Biochemist: An arginine projects from a helix of our target, an endonuclease from an unclassified Alphabaculovirus, toward two aspartates of an 84-residue minibinder.

The target sequence is MFDNRLYSIYIIQTDKNQYYTGITSNVKKRFQQHVNGNGAKFLKCKNKIELVFQTPYTMCLSCSLKVEKKIKKRTKAFKIKLIKGCVDITKLVPPICRKRLCK

The starting binder is SPGSEDEIVDINIDINGQEISFEVKNNKEDIKSKVEQALRENGYSEEAIDQIMQQINIVLEYSDDFDLIIDVIIDIIKDILEEQ

Structure prediction before any mutation:
Amino acid sequence: MFDNRLYSIYIIQTDKNQYYTGITSNVKKRFQQHVNGNGAKFLKCKNKIELVFQTPYTMCLSCSLKVEKKIKKRTKAFKIKLIKGCVDITKLVPPICRKRLCK
Amino acid sequence: SPGSEDEIVDINIDINGQEISFEVKNNKEDIKSKVEQALRENGYSEEAIDQIMQQINIVLEYSDDFDLIIDVIIDIIKDILEEQ
């Protein structure tokens, strides 16, 4: 069952215009954990965080990690384009994951 | 980062009122052993531990980002143990 979980890559914006990229099988649940202070240390800011982007749940864990690594290496400007829908994220998804052949 | 291989991070996870606490270094073998040990010491079943460790091994294989690794591992642990 857990081997068949599909993941979303999501982006949170802080009130200081910093961006956090995460991976989870349930964005609503994980975001609420971040809001409640029970999430990532980076997001333990006491002010406002906003969920500004998420992918559909279409990637296995390993592919989501590979795609997150590619996004992490990109500039802030690229992340803003991604949030605005100006980048086709499916081009970053490995072919094996798009065919559902990965683990 | 390379200069932070001795960095120690405290992990505190609350699972339905049960608190799991342990320390990990920025070292993949330490992360594996400390997570498995903490779960076993807190009385979780071998089935749940095996489930969690399988996913953790994937995270460790595909990421070298210590902060992301810790964040995703905590999410996986909570997700699996809260399903019980």

How do they meet?

Structural biologist: That arginine is target R30. Binder helix 3 runs past it, while helix 2 lies against target L61, S62, L65 and K66. Every structure and every effect on binding here is computed by a predictive model, not measured.

Biochemist: Take the binder substitutions Y62→F/D71→E/V72→I. Y62 rests against target S62, L65 and K66, D71 bonds with target Y20 and R30, and V72 grazes target I23. Is the variant predicted to engage more strongly?

Structural biologist: No, much less strongly. F62 keeps the same neighbours and I72 settles against target I23. E71 retains the R30 salt bridge but loses the hydrogen bonds to target Y20 and the R30 backbone, and binder D75 lets go of target T24. Those losses may matter, though no single substitution can be blamed. The start remains our working design.

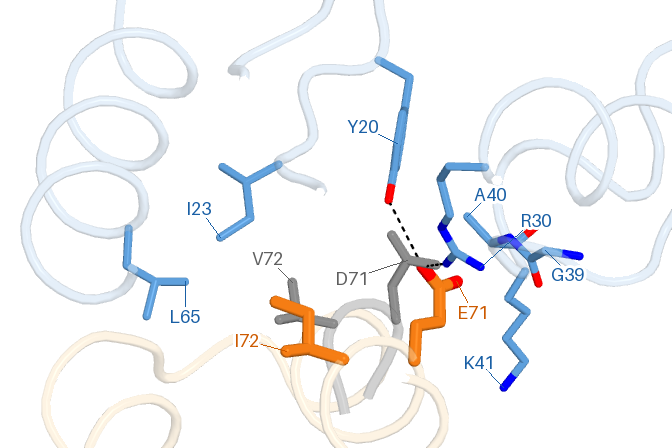
D71→E and V72→I near target Y20, I23 and R30, with old side chains gray, new ones orange and target residues blue. The close-ups each come from a single predicted structure, whose polar contacts are dashed; the text goes by what most predictions agree on, which may be fewer bonds.

Biochemist: How would predicted binding shift with D71→M alone, replacing the aspartate that pairs with target R30 and Y20?

Structural biologist: It would probably strengthen. Methionine gives up the salt bridge and the Y20 bond, but keeps the backbone hydrogen bond to R30 and lies along target R30, H34, G39 and A40. Binder D67 also gains contact with target A40 and K41. A flexible, nonpolar chain seems to suit this patch better than a charge. This becomes the working design.

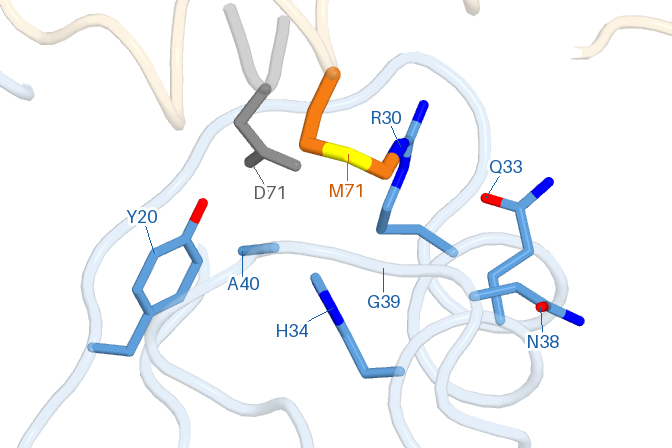
D71→M among target Y20, R30, H34, G39 and A40.

Biochemist: D79, on helix 3, forms a salt bridge with target R5 and a hydrogen bond with target S25. Can D79→K be expected to benefit binding?

Structural biologist: No, it looks severely detrimental, and the model cannot place the binder reliably. Putting a positive charge beside R5 plausibly turns attraction into repulsion.

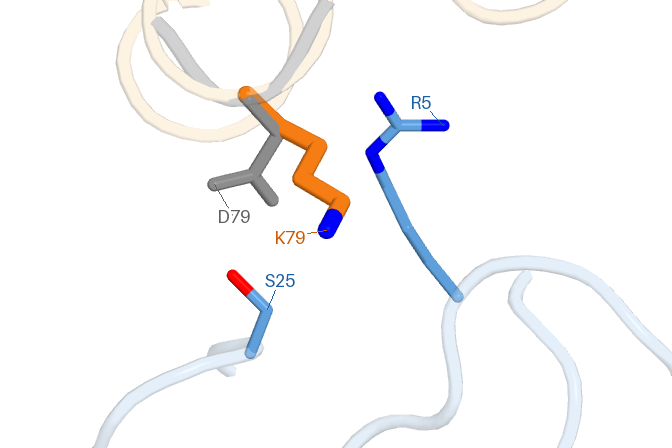
D79→K laid onto the earlier pose, beside target R5 and S25.

Biochemist: Binder D65 pairs with target K72 from the loop before helix 3, I76 skims target Y7 and L61, and E83 pairs with target R5. Predicted gain, loss or no change from D65→S/I76→L/E83→D?

Structural biologist: A large loss. Neither S65 nor D83 holds a steady contact, L76 only brushes target L61, and the binder shifts position. Losing salt bridges at both ends of helix 3 may loosen it, but the effects cannot be separated.

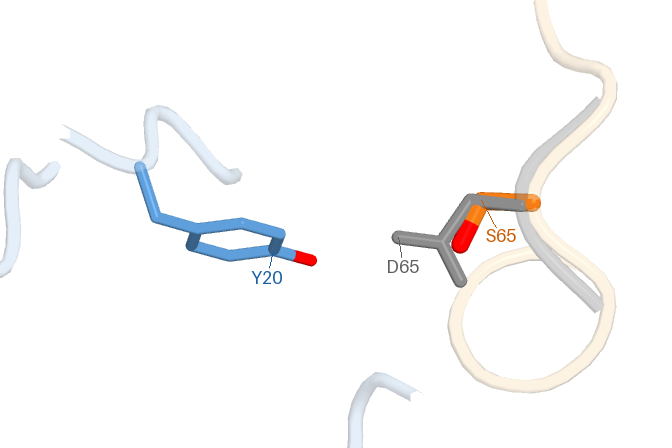
D65→S near target Y20, with the old binder laid onto the new pose.

Biochemist: Were the binder to carry D79→S, again replacing the partner of target R5 and S25, how would it fare in the model?

Structural biologist: Likely worse than the working design. Serine still touches R5 but makes neither the salt bridge nor the S25 hydrogen bond, perhaps because it is too short.

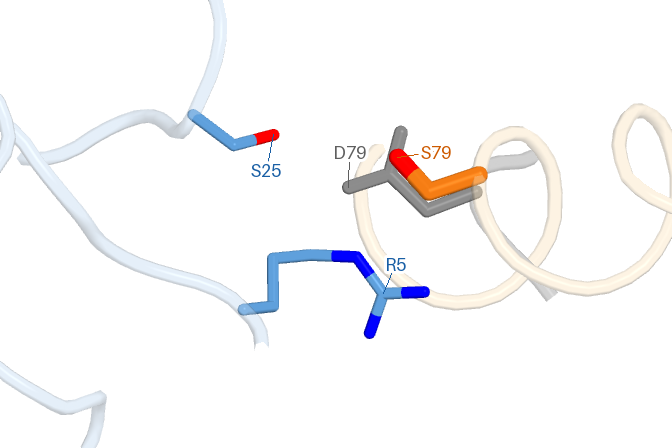
D79→S beside target R5 and S25.

Biochemist: Binder D67 lies against target A40 and K41 and bonds to the target F42 backbone. L68 contacts target E68, and I76 lightly meets target Y7 and L61. Does D67→K/L68→D/I76→M sacrifice predicted strength?

Structural biologist: Yes, a great deal, and no dependable arrangement emerges. K67 would sit near target K41 and D68 near target E68, so like charges may be responsible, though M76 could contribute.

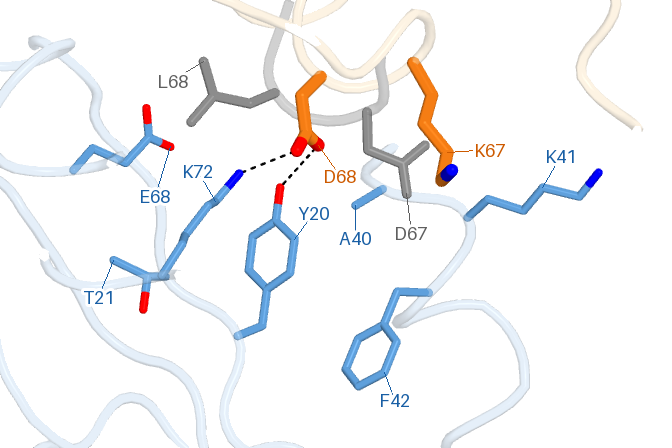
L68→D and D67→K near target A40, K41, F42 and E68.

Biochemist: Consider L68→T/D75→E/D79→N. L68 touches target E68, D75 bonds with target T24 and R30, and D79 with target R5 and S25. Should this variant engage more strongly in the model?

Structural biologist: Yes, more strongly. T68 adds a hydrogen bond to target E68. The longer E75 keeps T24 and R30 while also reaching the side chain and backbone of S25. N79 loses the R5 salt bridge but preserves the S25 bond, and binder D64 now pairs with target K69. The richer hydrogen bonding probably helps, although the credit belongs to the set. All three join M71 in the working design.

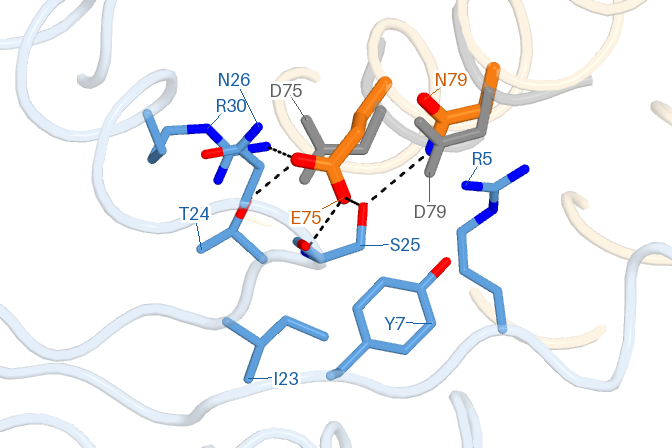
D75→E and D79→N near target R5, T24, S25 and R30.

Biochemist: V72 sits against target I23. How would predicted binding respond to V72→T?

Structural biologist: It would probably not shift. Threonine makes only glancing contact with target I23, R30 and L61, but its valine-like shape may be enough. We keep V72.

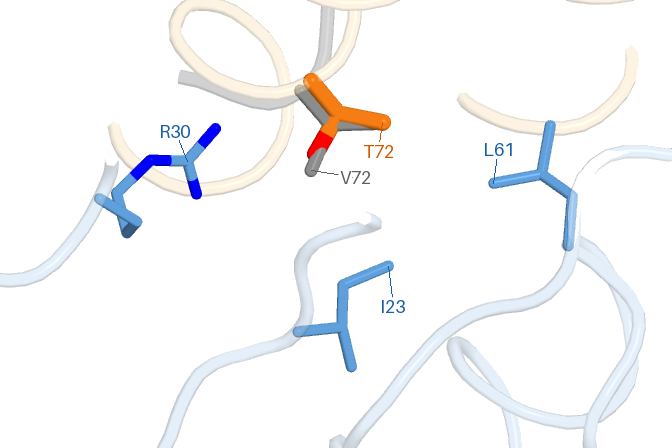
V72→T near target I23, R30 and L61.

Biochemist: Binder Q55 contacts target D3 and L61, K78 sits near the like-charged target K29, and E83 pairs with target R5. Does the model regard Q55→L/K78→Q/E83→A as beneficial?

Structural biologist: No, it is inconsequential. L55 keeps the L61 contact, Q78 removes the like-charge pairing, and A83 loses the salt bridge. The effects may be small or may cancel. The working design stands.

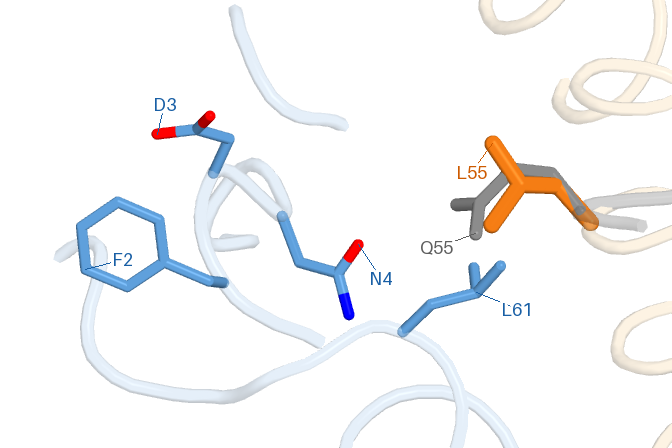
Q55→L near target F2, D3 and L61.

Biochemist: D64 pairs with target K69, D67 meets target A40 and K41, and M71 covers target R30, H34 and G39. Is a gain, a loss or no change expected from D64→E/D67→W/M71→Y?

Structural biologist: A loss. Y71 gains hydrogen bonds to the target backbone at N38, G39 and A40 but leaves H34. W67 loses a hydrogen bond to the K41 backbone, and E64 hardly reaches K69. The new bonds apparently fail to compensate, though the cause is not isolated.

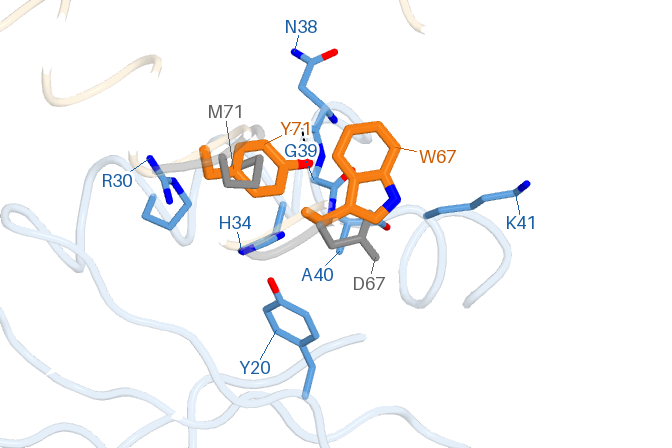
M71→Y and D67→W near target R30, H34, N38, G39, A40 and K41.

Biochemist: Binder E41, on helix 1, has no lasting target contact. With E41→K, how would the modelled binder fare?

Structural biologist: Likely on par with the working design. The lysine finds no partner either, which presumably makes the charge reversal harmless. E41 stays.

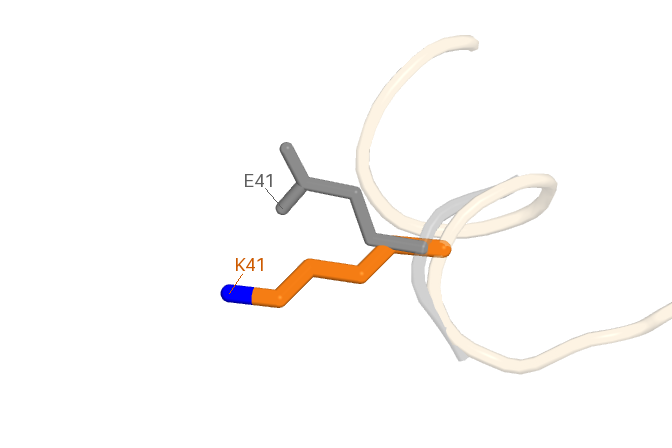
E41→K, with no target residue close enough to be drawn.

Biochemist: D67 bonds to the target K41 backbone, V72 touches target I23, and E83 pairs with target R5. Is D67→E/V72→L/E83→P predicted to cost binding strength?

Structural biologist: Yes, heavily. E67 and L72 keep their predecessors' contacts, but P83 loses R5, binder T68 separates from target E68, and binder V59 from target L65. The larger side chains might push the helices out of place, or proline might disturb the end of helix 3.

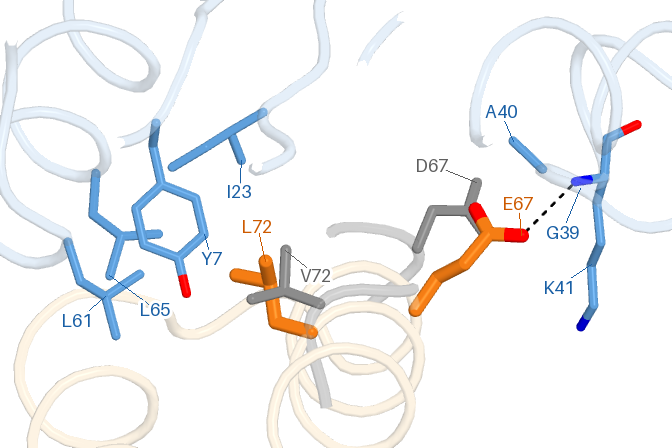
D67→E and V72→L near target I23, A40, K41 and L65.

Biochemist: What about D67→A/I76→A/K78→F? D67 meets target A40 and K41, I76 grazes target Y7 and L61, and K78 is near target K29. Will predicted engagement be stronger?

Structural biologist: No, far weaker, with no trustworthy placement of the binder. Alanine cannot make D67's side-chain interactions, and trimming I76 might undermine helix 3, but these are only inferences.

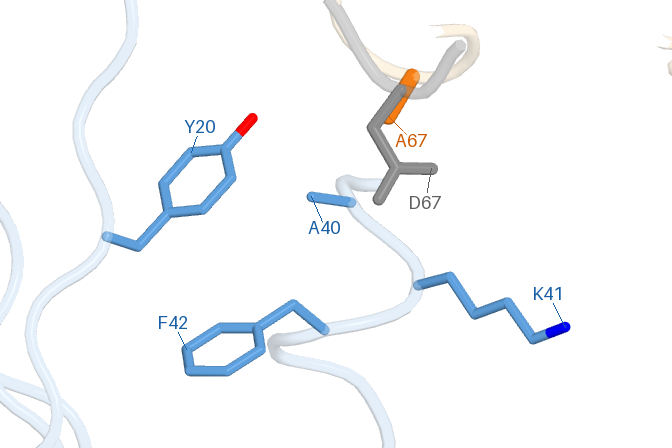
D67→A laid onto the earlier pose, near target Y20, A40, K41 and F42.

Biochemist: Y62 spans target S62, L65 and K66 from helix 2. Which way would Y62→N move predicted binding?

Structural biologist: It would likely weaken. Asparagine touches the same residues, and binder T68 even gains a hydrogen bond to target K72, so the contacts alone do not explain it. The tyrosine ring may simply cover more surface.

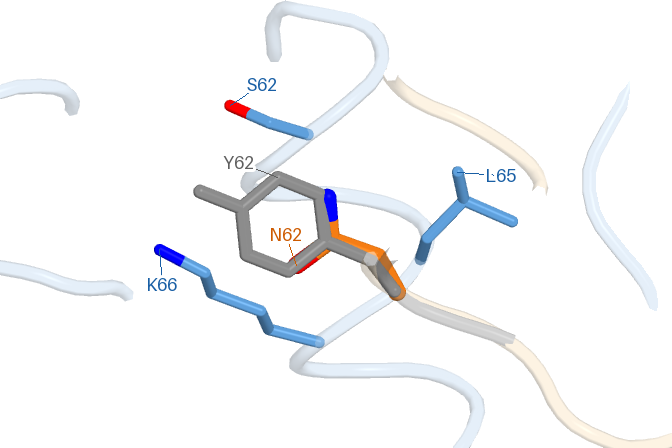
Y62→N against target S62, L65 and K66.

Biochemist: D64 pairs with target K69, E75 bonds with target T24, S25 and R30, and E82 has no steady partner. Would the prediction count D64→S/E75→K/E82→Y as beneficial?

Structural biologist: No, it is strongly detrimental, and the docking becomes uncertain. K75 would confront R30 with a positive charge, a plausible cause, although S64 also removes the acid facing K69.

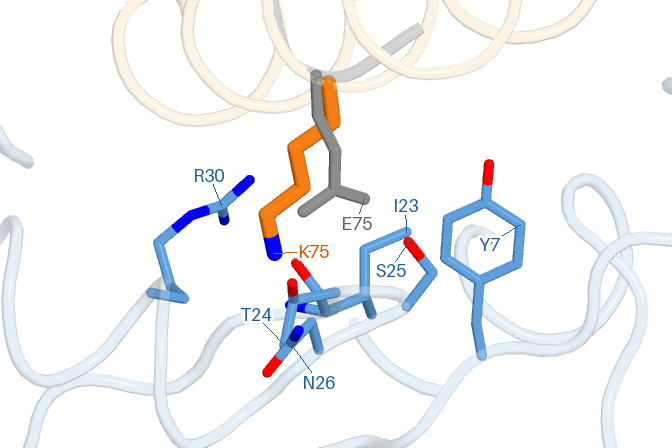
E75→K laid onto the earlier pose, near target T24, S25 and R30.

Biochemist: Q55 leans on target D3 and L61. Computed gain, loss or no change from Q55→A?

Structural biologist: Loss. A55 leaves both and touches target F2 instead, as does binder I58, while D67 loses its bond to the target K41 backbone. Since leucine was tolerated in an earlier combination, the position may need enough length to reach L61.

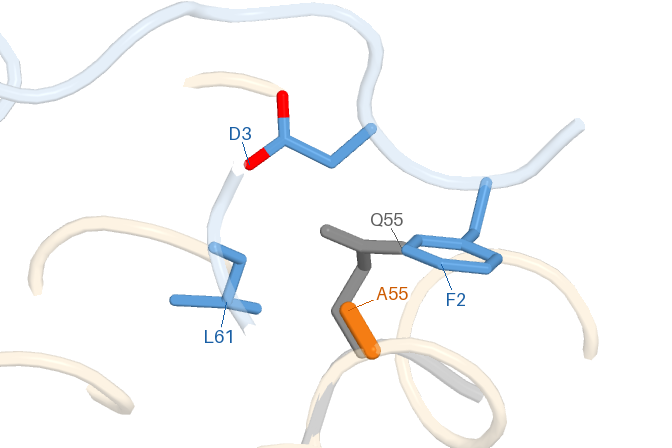
Q55→A near target F2, D3 and L61.

Biochemist: D65 makes a salt bridge with target K72. How would a binder carrying D65→Q compare in the model?

Structural biologist: Likely much worse than the working design. Neutral glutamine only skims K72. Binder T68 picks up a hydrogen bond to that lysine but sits less snugly against target E68. The salt bridge appears important, consistent with the earlier variant containing D65→S.

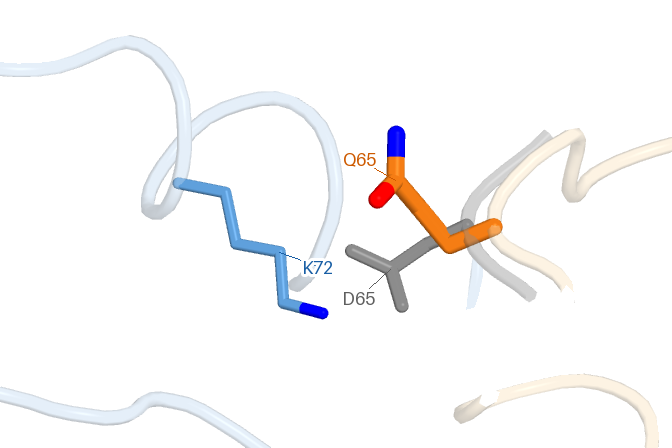
D65→Q beside target K72.

Biochemist: Which design comes out best overall?

Structural biologist: The one carrying L68→T/D71→M/D75→E/D79→N. It has a confidently modelled interface and is predicted to bind better than the start.

Its sequence is SPGSEDEIVDINIDINGQEISFEVKNNKEDIKSKVEQALRENGYSEEAIDQIMQQINIVLEYSDDFDTIIMVIIEIIKNILEEQ

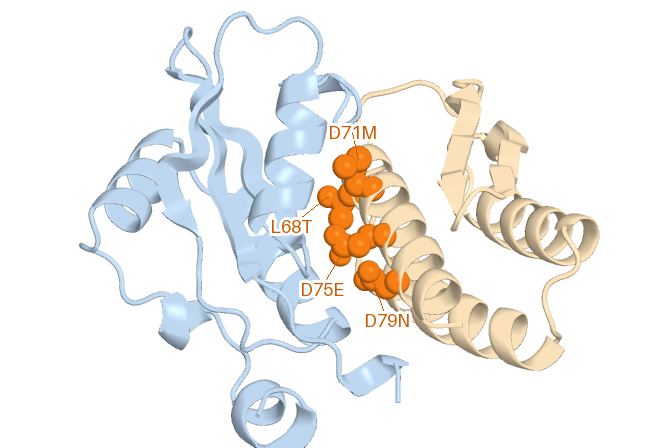
The whole final complex, target pale blue and binder pale orange, with side chains that differ from the start as orange spheres.

Biochemist: What does this target want from a binder?

Structural biologist: The predictions favor an acid at binder position 65 for target K72, and a flexible nonpolar chain at 71 along target R30, H34 and G39. On helix 2, they favor tyrosine at 62 and a side chain at 55 long enough to reach target L61. On helix 3, they favor T68, E75 and N79 as a set, hydrogen bonding to target E68, T24 and S25, with E75 also pairing with R30. Position 72 accepts valine or threonine.

They disfavor lysine at 79, neutral glutamine at 65, and the shorter S79, N62 and A55. With less certainty, because these substitutions only came in groups, they argue against lysine at 75, an acid at 68, and replacing D64, D67 or I76. Above all, they favor keeping positive charge away from target R5 and R30.